# Reshaping a nanobody against the phosphodiesterase CpdA

The surface covered by this nanobody spanned helices, loops and strands of CpdA, a 3',5'-cyclic adenosine monophosphate phosphodiesterase from Pseudomonadota. It offered a mixture of nonpolar side chains, charged groups and exposed backbone. All structures and binding outcomes described here were computed, not measured.

Target sequence: MLIAHISDFHVFSDKPETPLVRLDAERVARRVVADLAAFAPRLDAIALTGDLTDAGSAQDYALLQDILAPLSMPVFVVPGNHDRRYALRAAFADRLPFSDSSYLNYETRIGGLKVLALDTLIEGRGDGALVPESLVWLAERLPAGGTEPALVLLHHPPFPSGIQSLDKAALTAGRSEIARLVREYRGPLTILAGHIHRPFQATWNGAHCAVAGSPAFQMALYLTPTPHEPSLVSEPYAYYVYRFEDGNVAVHTRYVYLDD

Starting nanobody (VHH): QVQLVESGGGLVQPGRSLRLSCAASGYTLRLSAVAWYRQAPGKQRELVASIFYDGSTKYADSVKGRFTISRDNGKNTVYLQMNSLKPEDTAVYYCNVGYGKYWGQGTQVTVSS

The two are predicted to dock like this:
């Protein structure tokens, strides 16, 4: 089973709110979607781990839907800190089985893989949280001792990158609780996130974890253990292709040329 | 070319049933979520039911327990079984795929005594 992991498109219909976002964010998002649509063999699903839009307007989500239209496989979205919960729900409720909660948590399946999507959005803030309701929802679906292969999607990574300035603004509440749930789960577990704008992988509490980069802008690799303002870098863009087979995970880097 | 064709609408008395069909060509329905919407005169289009990739379903509160969405992958067709119809169900019914891009022409349902 093949799943692509993309994140942080930051598309906007009028003007970006974020000064760092490329003015041609729509064009580069369409370039990535064209590559995904043409990928062979055909992808079974796509995980798009938040910051779908830059400002979360209804018009931004209409543009995003037009960008995604060439994709015939499922696209599993979660909200990022640039998304707006109400407008995102309105745009995707016909496609995704959002829980009846005000939070956009949902469970679905693709083949033998359980997919658990989490809402970490704190509206008006850059950092994220898993509220007690969402942690209860997750614990019921990722039980201690459970053995099913599972895929967890969220925007704000609970696992560290080692880039301290970015990690401080990631998942700032509920981290200890999700760490315990992950530690106590016995089956194969993969956690996919965004937010950092820099691709990396980690083993965290026995799970395979990854963050996808962003075609809109990329953050520099800075692992020095000193305070530093995050800075941009111009590096080749890539997304991940995950091959899931019998609880095993293979991860491939797929480079996409964004500029002509 | 993607085409969606809704059928099965008509005029029925309250309490009766109808089954709507959405047949697709140029688009494989089993690979996508499929939704039924309706639009009453002078009102905004509203989501009625969805069938998701894993075969799970979700319904608007106004139709829950009365309507059933289903999919026949062999016929590339999605159905909406509408039981215990009410005058409030009077609308044009549309199926939709492709993140709002592909719509059928709609089929009229009129529930009147």
């Amino acid at each position: 089973m093949l799943i692509a992991h993309i994140s942080d498109f930051h598309v906007f219909s009028d003007k970006p709110e974020t000064p760092l976002v490329r003015l041609d964010a729509e064009r580069v998002a369409r370039r990535v979607v064209a590559d995904l649509a043409a990928f062979a063999p055909r992808l079974d699903a796509i995980a798009l781990t938040g910051d779908l839009t830059d400002a979360g307007s209804a018009q931004d989500y209409a543009l995003l839907q037009d960008i995604l239209a060439p994709l015939s496989m499922p696209v599993f979205v979660v909200p990022g800190n640039h998304d707006r919960r109400y407008a995102l729900r309105a745009a995707f409720a016909d496609r995704l089985p959002f829980s009846d909660s005000s939070y956009l948590n949902y469970e679905t399946r693709i083949g033998g893989l359980k997919v658990l999507a989490l809402d970490t959005l704190i509206e008006g803030r850059g950092d994220g949280a898993l509220v007690p309701e969402s942690l209860v929802w997750l614990a019921e679906r990722l039980p201690a001792g459970g053995t099913e292969p599972a895929l967890v999607l969220l925007h704000h990574p609970p696992f560290p990158s080692g880039i301290q300035s970015l990690d401080k603004a990631a998942l700032t509440a509920g981290r200890s609780e999700i760490a315990r749930l992950v530690r106590e789960y016995r089956g194969p577990l993969t956690i996919l996130a965004g937010h950092i704008h820099r691709p990396f992988q980690a083993t965290w509490n026995g799970a395979h974890c990854a963050v996808a980069g962003s075609p809109a802008f990329q953050m520099a690799l800075y692992l020095t253990p000193t305070p530093h303002e995050p800075s941009l870098v111009s590096e080749p863009y890539a997304y991940y292709v995950y091959r899931f087979e019998d609880g095993n995970v293979a991860v491939h880097t797929r480079y996409v040329y964004l500029d002509d | 070319q993607v085409q969606l064709v809704e059928s099965g609408g008509g005029l029925v008395q309250p309490g009766r049933s109808l089954r709507l069909s959405c047949a697709a060509s140029g688009y494989t329905l089993r690979l996508s979520a499929v939704a039924w919407y309706r639009q009453a005169p002078g009102k905004q289009r509203e989501l009625v039911a969805s069938i998701f990739y894993d075969g799970s379903t979700k319904y608007a509160d106004s139709v829950k327990g009365r309507f059933t969405i289903s999919r026949d992958n062999g016929k590339n067709t999605v159905y909406l079984q509408m039981n215990s119809l009410k005058p409030e169900d009077t609308a044009v019914y549309y199926c939709n795929v492709g993140y709002g891009k592909y719509w059928g022409q709609g089929t009229q349902v009129t529930v009147s005594s």

Residues are numbered sequentially along each chain, not by an antibody scheme. At the center of the site, the target's helical Asp94 and Arg95 met the nanobody's framework and its binding loops, the CDRs. CDR2 extended toward target Asp100 and Thr108, CDR3 toward Leu68 and Val75, and CDR1 toward Arg42. Each design made one substitution in the parent sequence, meaning the best sequence up to that point.

## Tyr53→His

Binder Tyr53, in CDR2, rested against target Pro74. Owing to Tyr53→His, the complex was predicted to strengthen, and this design became the parent sequence.

Histidine still touched Pro74, added packing with target Phe76 and Thr108, and hydrogen-bonded to Thr108 and the Arg109 backbone. Its compact polar ring probably suited these strands well enough to outweigh a lost backbone hydrogen bond between binder Asn96 and target Arg95.

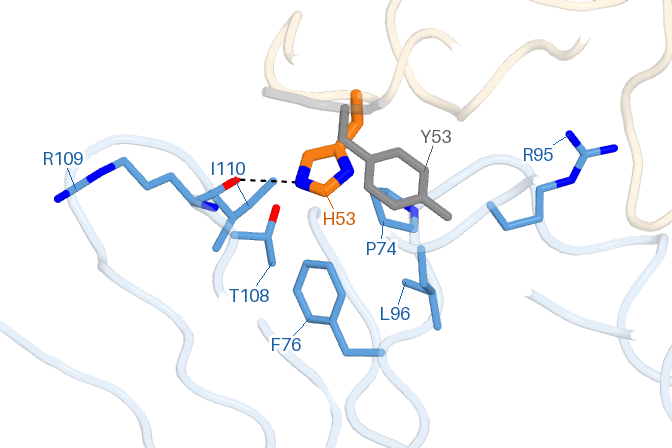
Tyr53→His, with the old side chain in gray, the new one in orange, and target residues including Pro74, Phe76, Thr108 and Arg109 in blue. The close-ups each come from a single predicted structure, whose polar contacts are dashed; the text goes by what most predictions agree on, which may be fewer bonds.

## Ala35→Gly

In CDR1, Ala35 lay against target Asp94. With Ala35→Gly, the binder was expected to hold the target less firmly, so alanine stayed.

Glycine made no lasting contact with the target. Removing the methyl group may have left a small gap or loosened the local backbone.

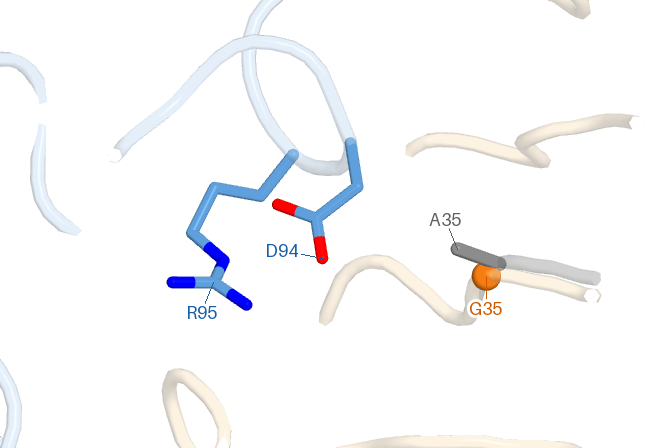
Ala35→Gly beside target Asp94 and Arg95.

## Phe52→Leu

Phe52 of CDR2 covered target Arg95, Leu96 and Pro97. Relative to the parent sequence, Phe52→Leu did not appreciably alter the predicted association and was not adopted.

Leucine covered the same residues, suggesting that nonpolar bulk mattered more than aromaticity. Among the shifts elsewhere, binder Lys58 traded its bonds to target Phe98 and Asp100 for hydrogen bonds to the backbone of Ala93 and Leu96.

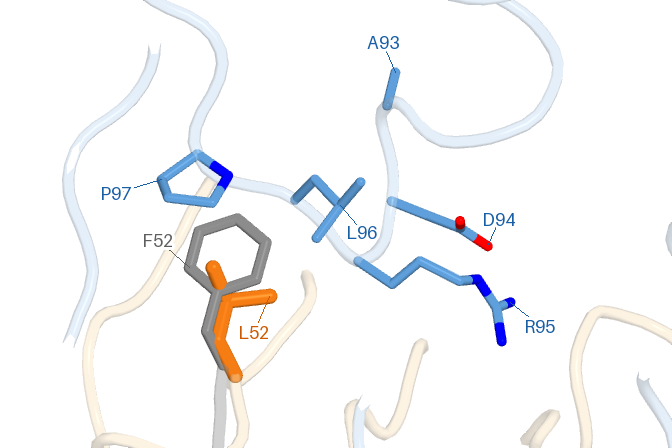
Phe52→Leu with the target stretch from Ala93 to Pro97.

## His53→Phe

The binder's new His53 touched target Pro74 and Phe76 and hydrogen-bonded to Thr108 and the Arg109 backbone. Owing to His53→Phe, the modelled complex weakened, and histidine was retained.

Phenylalanine packed broadly, reaching as far as target Ile110, but formed no hydrogen bonds. Since tyrosine had also lacked them, histidine's advantage probably came from its well-placed ring nitrogens.

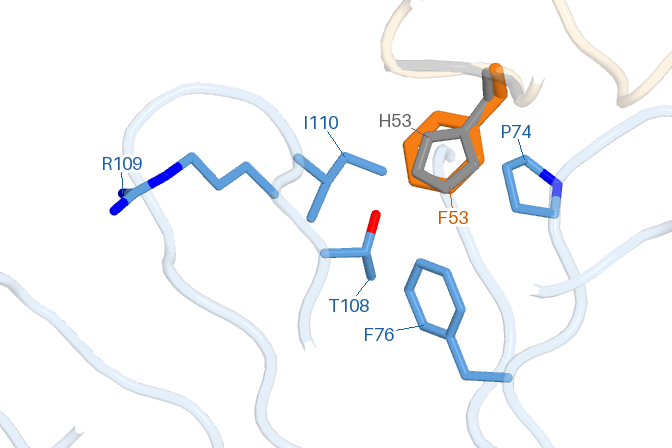
His53→Phe among target Pro74, Phe76, Thr108, Arg109 and Ile110.

## Tyr99→Asp

Tyr99 of CDR3 nestled among target Gln65, Leu68, Val75, Phe92 and Arg95 and hydrogen-bonded to the Val75 backbone. With Tyr99→Asp, the binder was predicted to hold the target far less firmly, and the design was discarded.

No reliable binding arrangement emerged. Aspartate was presumably too short to fill this largely nonpolar pocket, where burying a charge would also be costly.

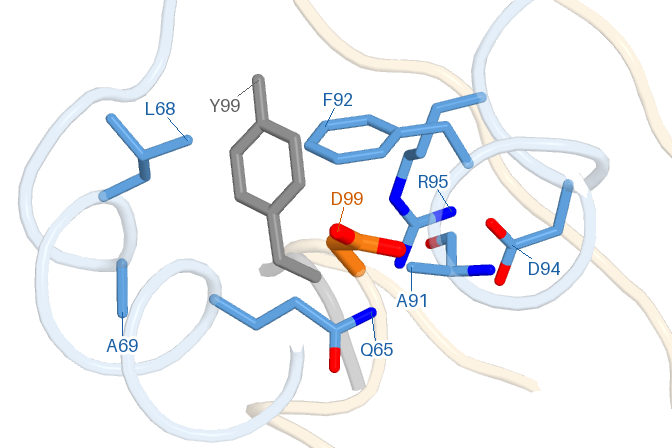
Tyr99→Asp superimposed on the parent's pose, near target Gln65, Leu68, Phe92 and Arg95.

## Ser50→Gly

Ser50 in CDR2 sat against target Asp94 and hydrogen-bonded to its backbone. Relative to the parent sequence, Ser50→Gly greatly weakened the computed association, so serine remained.

The nanobody could no longer be placed with confidence. Loss of the hydroxyl was a likely cause, perhaps compounded by glycine's flexibility.

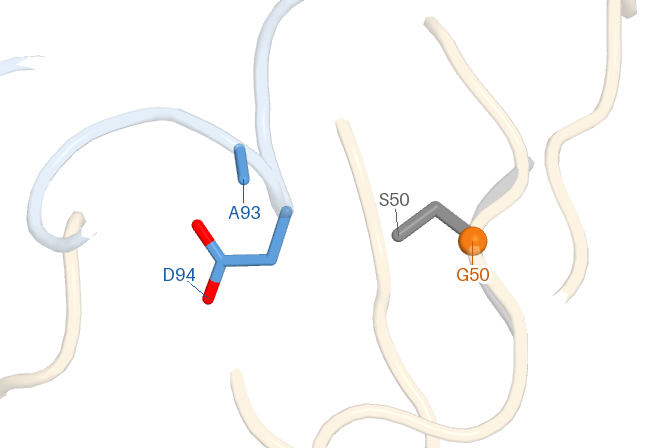
Ser50→Gly next to target Ala93 and Asp94.

## Ala35→Val

Binder Ala35, whose methyl group touched target Asp94, was next replaced by branched valine. Owing to Ala35→Val, the predicted complex weakened sharply, and alanine was kept.

Valine still touched Asp94. The salt bridge from binder Lys58 to target Asp100 disappeared, but that had happened harmlessly with Phe52→Leu, so the contacts did not explain the drop. Together with the glycine result, this suggested a space sized for alanine.

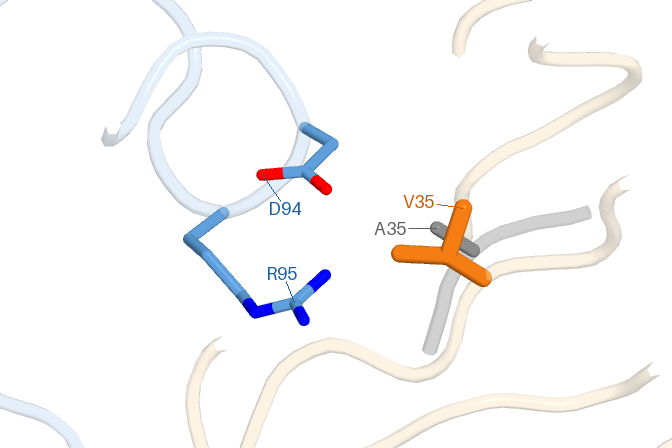
Ala35→Val alongside target Asp94 and Arg95.

## Ser50→Leu

Leucine replaced binder Ser50, the hydrogen-bonding partner of the target's Asp94 backbone. With Ser50→Leu, the binder was expected to hold the target much less firmly, and the parent sequence stood.

The resulting pose was too uncertain to interpret. Smaller and larger replacements had now fared badly, pointing to their shared lack of a hydroxyl, although leucine may also have crowded the site.

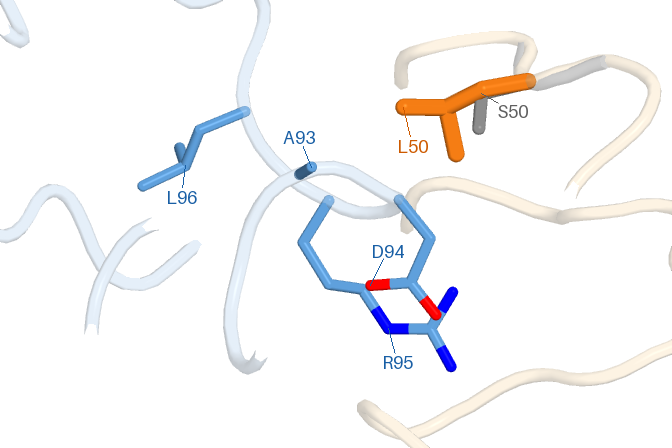
Ser50→Leu overlaid on the parent's pose, with target Ala93 through Leu96.

## Tyr27→Val

Tyr27 of CDR1 only grazed target Leu71 and Ser72. Relative to the parent sequence, Tyr27→Val left the predicted association about the same and was not carried forward.

Valine found no stable partner, while binder Ala35 lost touch with target Asp94, as did binder Tyr99 with target Gln65. These contacts apparently contributed little.

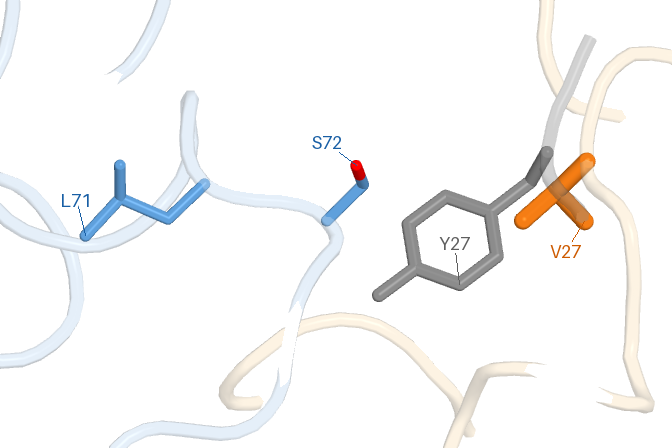
Tyr27→Val near target Leu71 and Ser72.

## Ser32→Asn

Ser32, also in CDR1, made only glancing contact with target Ser72. Owing to Ser32→Asn, the modelled complex strengthened, and Asn32 joined His53 in the parent sequence.

Asparagine hydrogen-bonded to the backbone of target Met73. Its longer side chain probably bridged a gap to this loop that serine could not span.

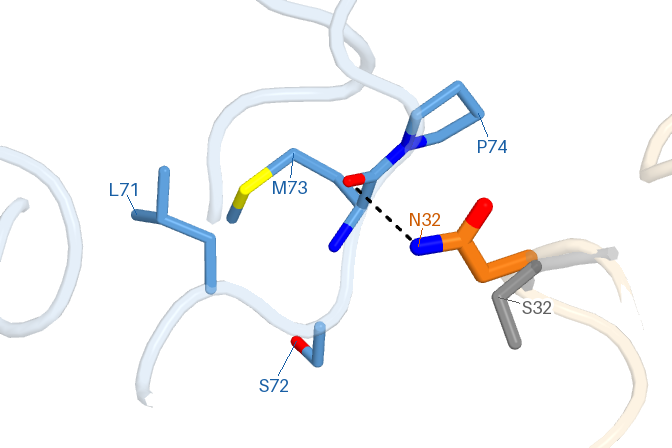
Ser32→Asn with target Leu71, Ser72, Met73 and Pro74.

## Ala33→Arg

The neighboring binder residue, Ala33, leaned on target Arg95. With Ala33→Arg, the predicted hold on the target became far weaker, and the substitution was dropped.

No dependable pose was found. A long, positive side chain probably lacked room here and may have been repelled by Arg95.

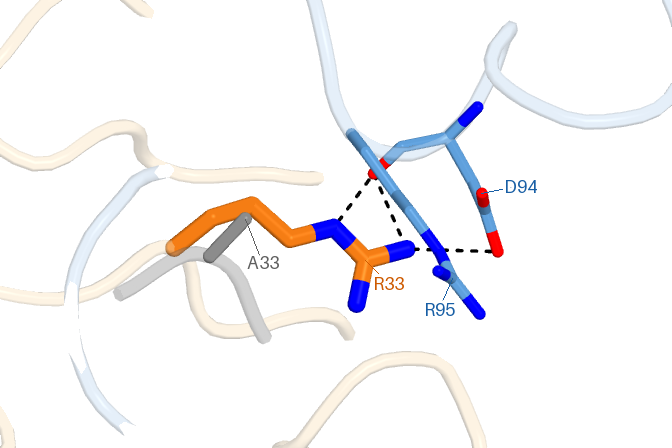
Ala33→Arg beside target Asp94 and Arg95.

## Lys58→Thr

In this parent sequence, Lys58 of CDR2 donated a hydrogen bond to the backbone of target Phe98. Relative to that parent, Lys58→Thr severely weakened the computed association, so lysine stayed.

The binder's placement became uncertain. Threonine was likely too short to reach the loop, and it offered no positive charge to complement nearby target Asp100.

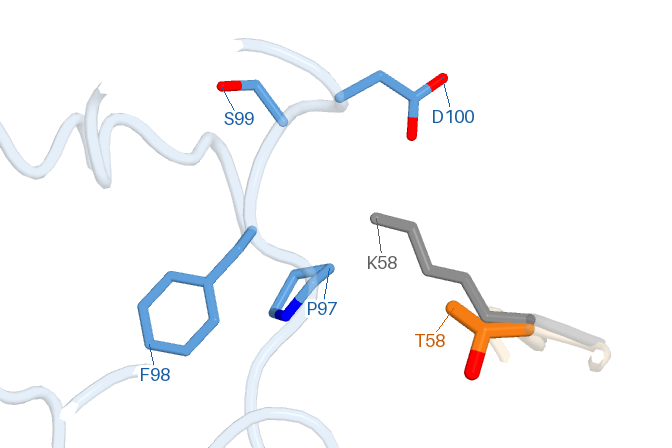
Lys58→Thr laid over the parent's pose, with target Pro97, Phe98, Ser99 and Asp100.

## Tyr102→Arg

Tyr102 of CDR3 lightly brushed target Ala69. Owing to Tyr102→Arg, the complex was predicted to strengthen, and Arg102 entered the parent sequence.

Arginine itself made no persistent target contact. Elsewhere, binder Asn32 gained a hydrogen bond to the target's Ser72 backbone and packing with Pro74, and the backbone of binder Ala33 bonded to target Arg95. Binder Lys101 lost contact with target Ala69. The benefit may therefore have been indirect, through a small change in how the nanobody sat.

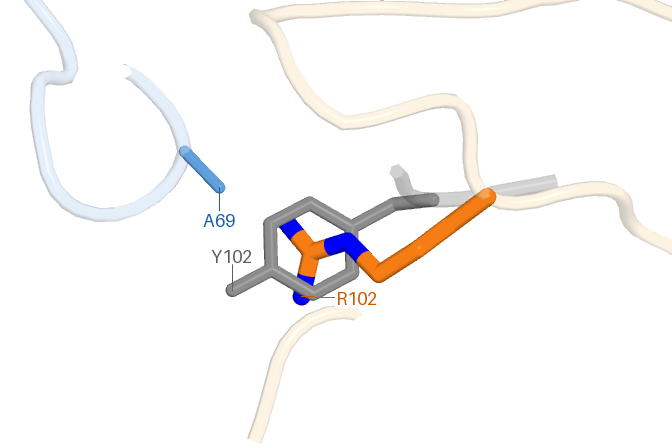
Tyr102→Arg near target Ala69.

## Lys58→Ser

Binder Lys58 now formed a salt bridge with target Asp100 as well as its hydrogen bond to the Phe98 backbone. With Lys58→Ser, the binder was expected to hold the target far less firmly, and lysine was preserved.

As with threonine, no trustworthy pose emerged. A short hydroxyl side chain apparently could not replace lysine's combination of reach and charge.

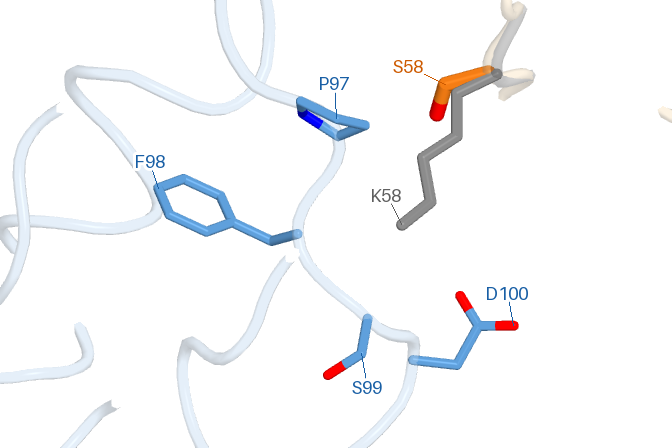
Lys58→Ser superimposed on the parent's pose, beside target Pro97 through Asp100.

## Gly98→Asn

Gly98 in CDR3 hydrogen-bonded through its backbone to target Arg95. Relative to the parent sequence, Gly98→Asn made little difference to the modelled association, and glycine remained.

Asparagine only skimmed target Ala69 and Arg95, while binder Tyr99 gained a hydrogen bond to the target's Met73 backbone. The loss and the gain may have roughly cancelled.

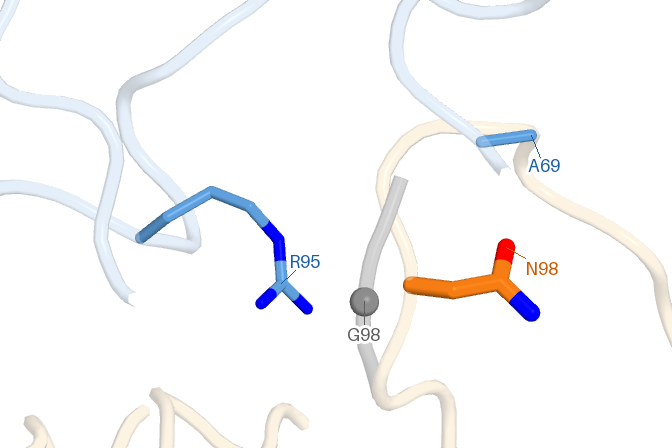
Gly98→Asn with target Ala69 and Arg95.

## Leu31→Phe

Leu31 of CDR1 lay along target Arg42. After Leu31→Phe, the complex was predicted to stay about as stable as before, and the parent sequence was unchanged.

Phenylalanine also rested on Arg42, while binder Asn32 lost its hydrogen bond to the target's Ser72 backbone. This position seemed to accommodate either nonpolar side chain.

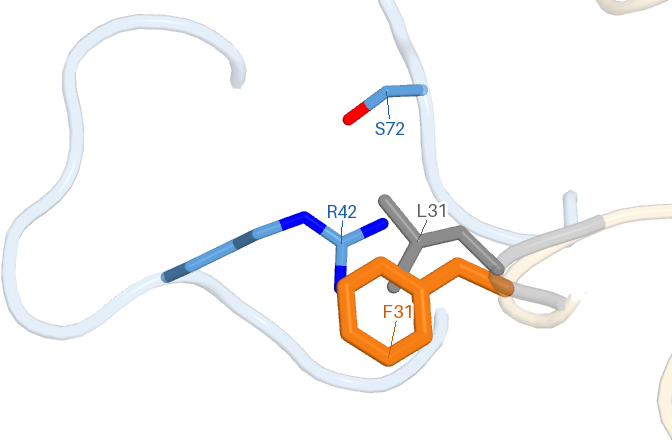
Leu31→Phe near target Arg42 and Ser72.

## Val34→Pro

Val34 in CDR1 had only marginal contact with target Arg95. With Val34→Pro, the modelled binder held the target less firmly, so valine was kept.

Proline made no steady contact of its own. Binder Phe52 gained contact with target Asp94, but binder Asn32 lost its packing with target Pro74, and binder Asn96 its backbone hydrogen bond to Arg95. Proline is rigid and lacks an amide hydrogen, so it may have distorted the backbone supporting these residues.

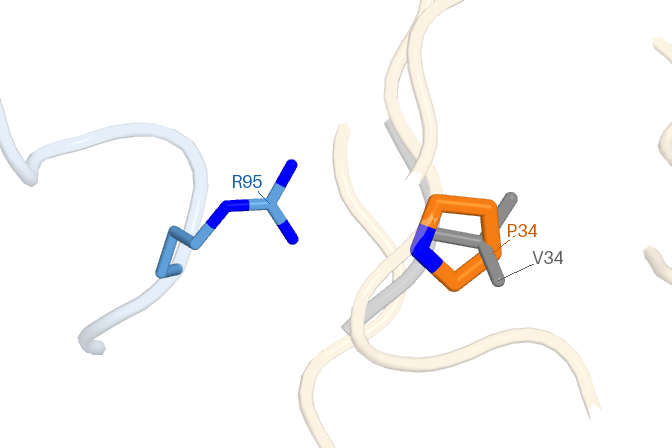
Val34→Pro next to target Arg95.

## The resulting nanobody

The best design carried Ser32→Asn + Tyr53→His + Tyr102→Arg. It was predicted to bind far better than the starting nanobody, and its interface was modelled with confidence.

Final sequence: QVQLVESGGGLVQPGRSLRLSCAASGYTLRLNAVAWYRQAPGKQRELVASIFHDGSTKYADSVKGRFTISRDNGKNTVYLQMNSLKPEDTAVYYCNVGYGKRWGQGTQVTVSS

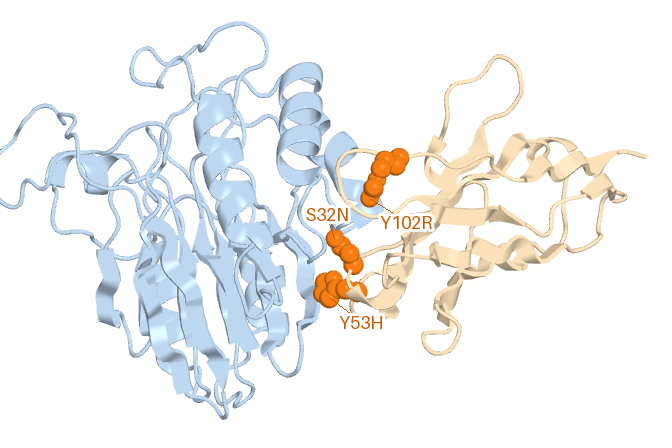
The final complex, with the target in pale blue, the binder in pale orange, and the side chains from Ser32→Asn + Tyr53→His + Tyr102→Arg as orange spheres.

## What this surface of CpdA wants from a binder

Around target Asp94 and Arg95, the predictions favored small binder side chains: alanine at positions 33 and 35, and a hydrogen-bonding serine at 50. Binder Tyr37 and Leu47 also lined this region, although they were never varied. On either side, the predictions favored aromatic Tyr99 in the pocket by target Leu68, Val75 and Phe92, and long, positive Lys58 against the target's Phe98 to Asp100 loop.

The direct gains came with polar side chains that reached exposed target backbone: binder His53 at target Arg109, and binder Asn32 at target Ser72 and Met73. Arginine was also preferred to tyrosine at binder position 102, for reasons that were less clear. Binder positions 31 and 52 accepted either leucine or phenylalanine, while 27 and 98 tolerated the replacements tried.

The predictions argued against adding bulk at binder positions 33, 35 or 50, trimming 35 or 50 to glycine, or placing proline at 34. They also disfavored shortening Lys58, putting aspartate at 99, and exchanging His53 for a ring that offered packing without the hydrogen bonds.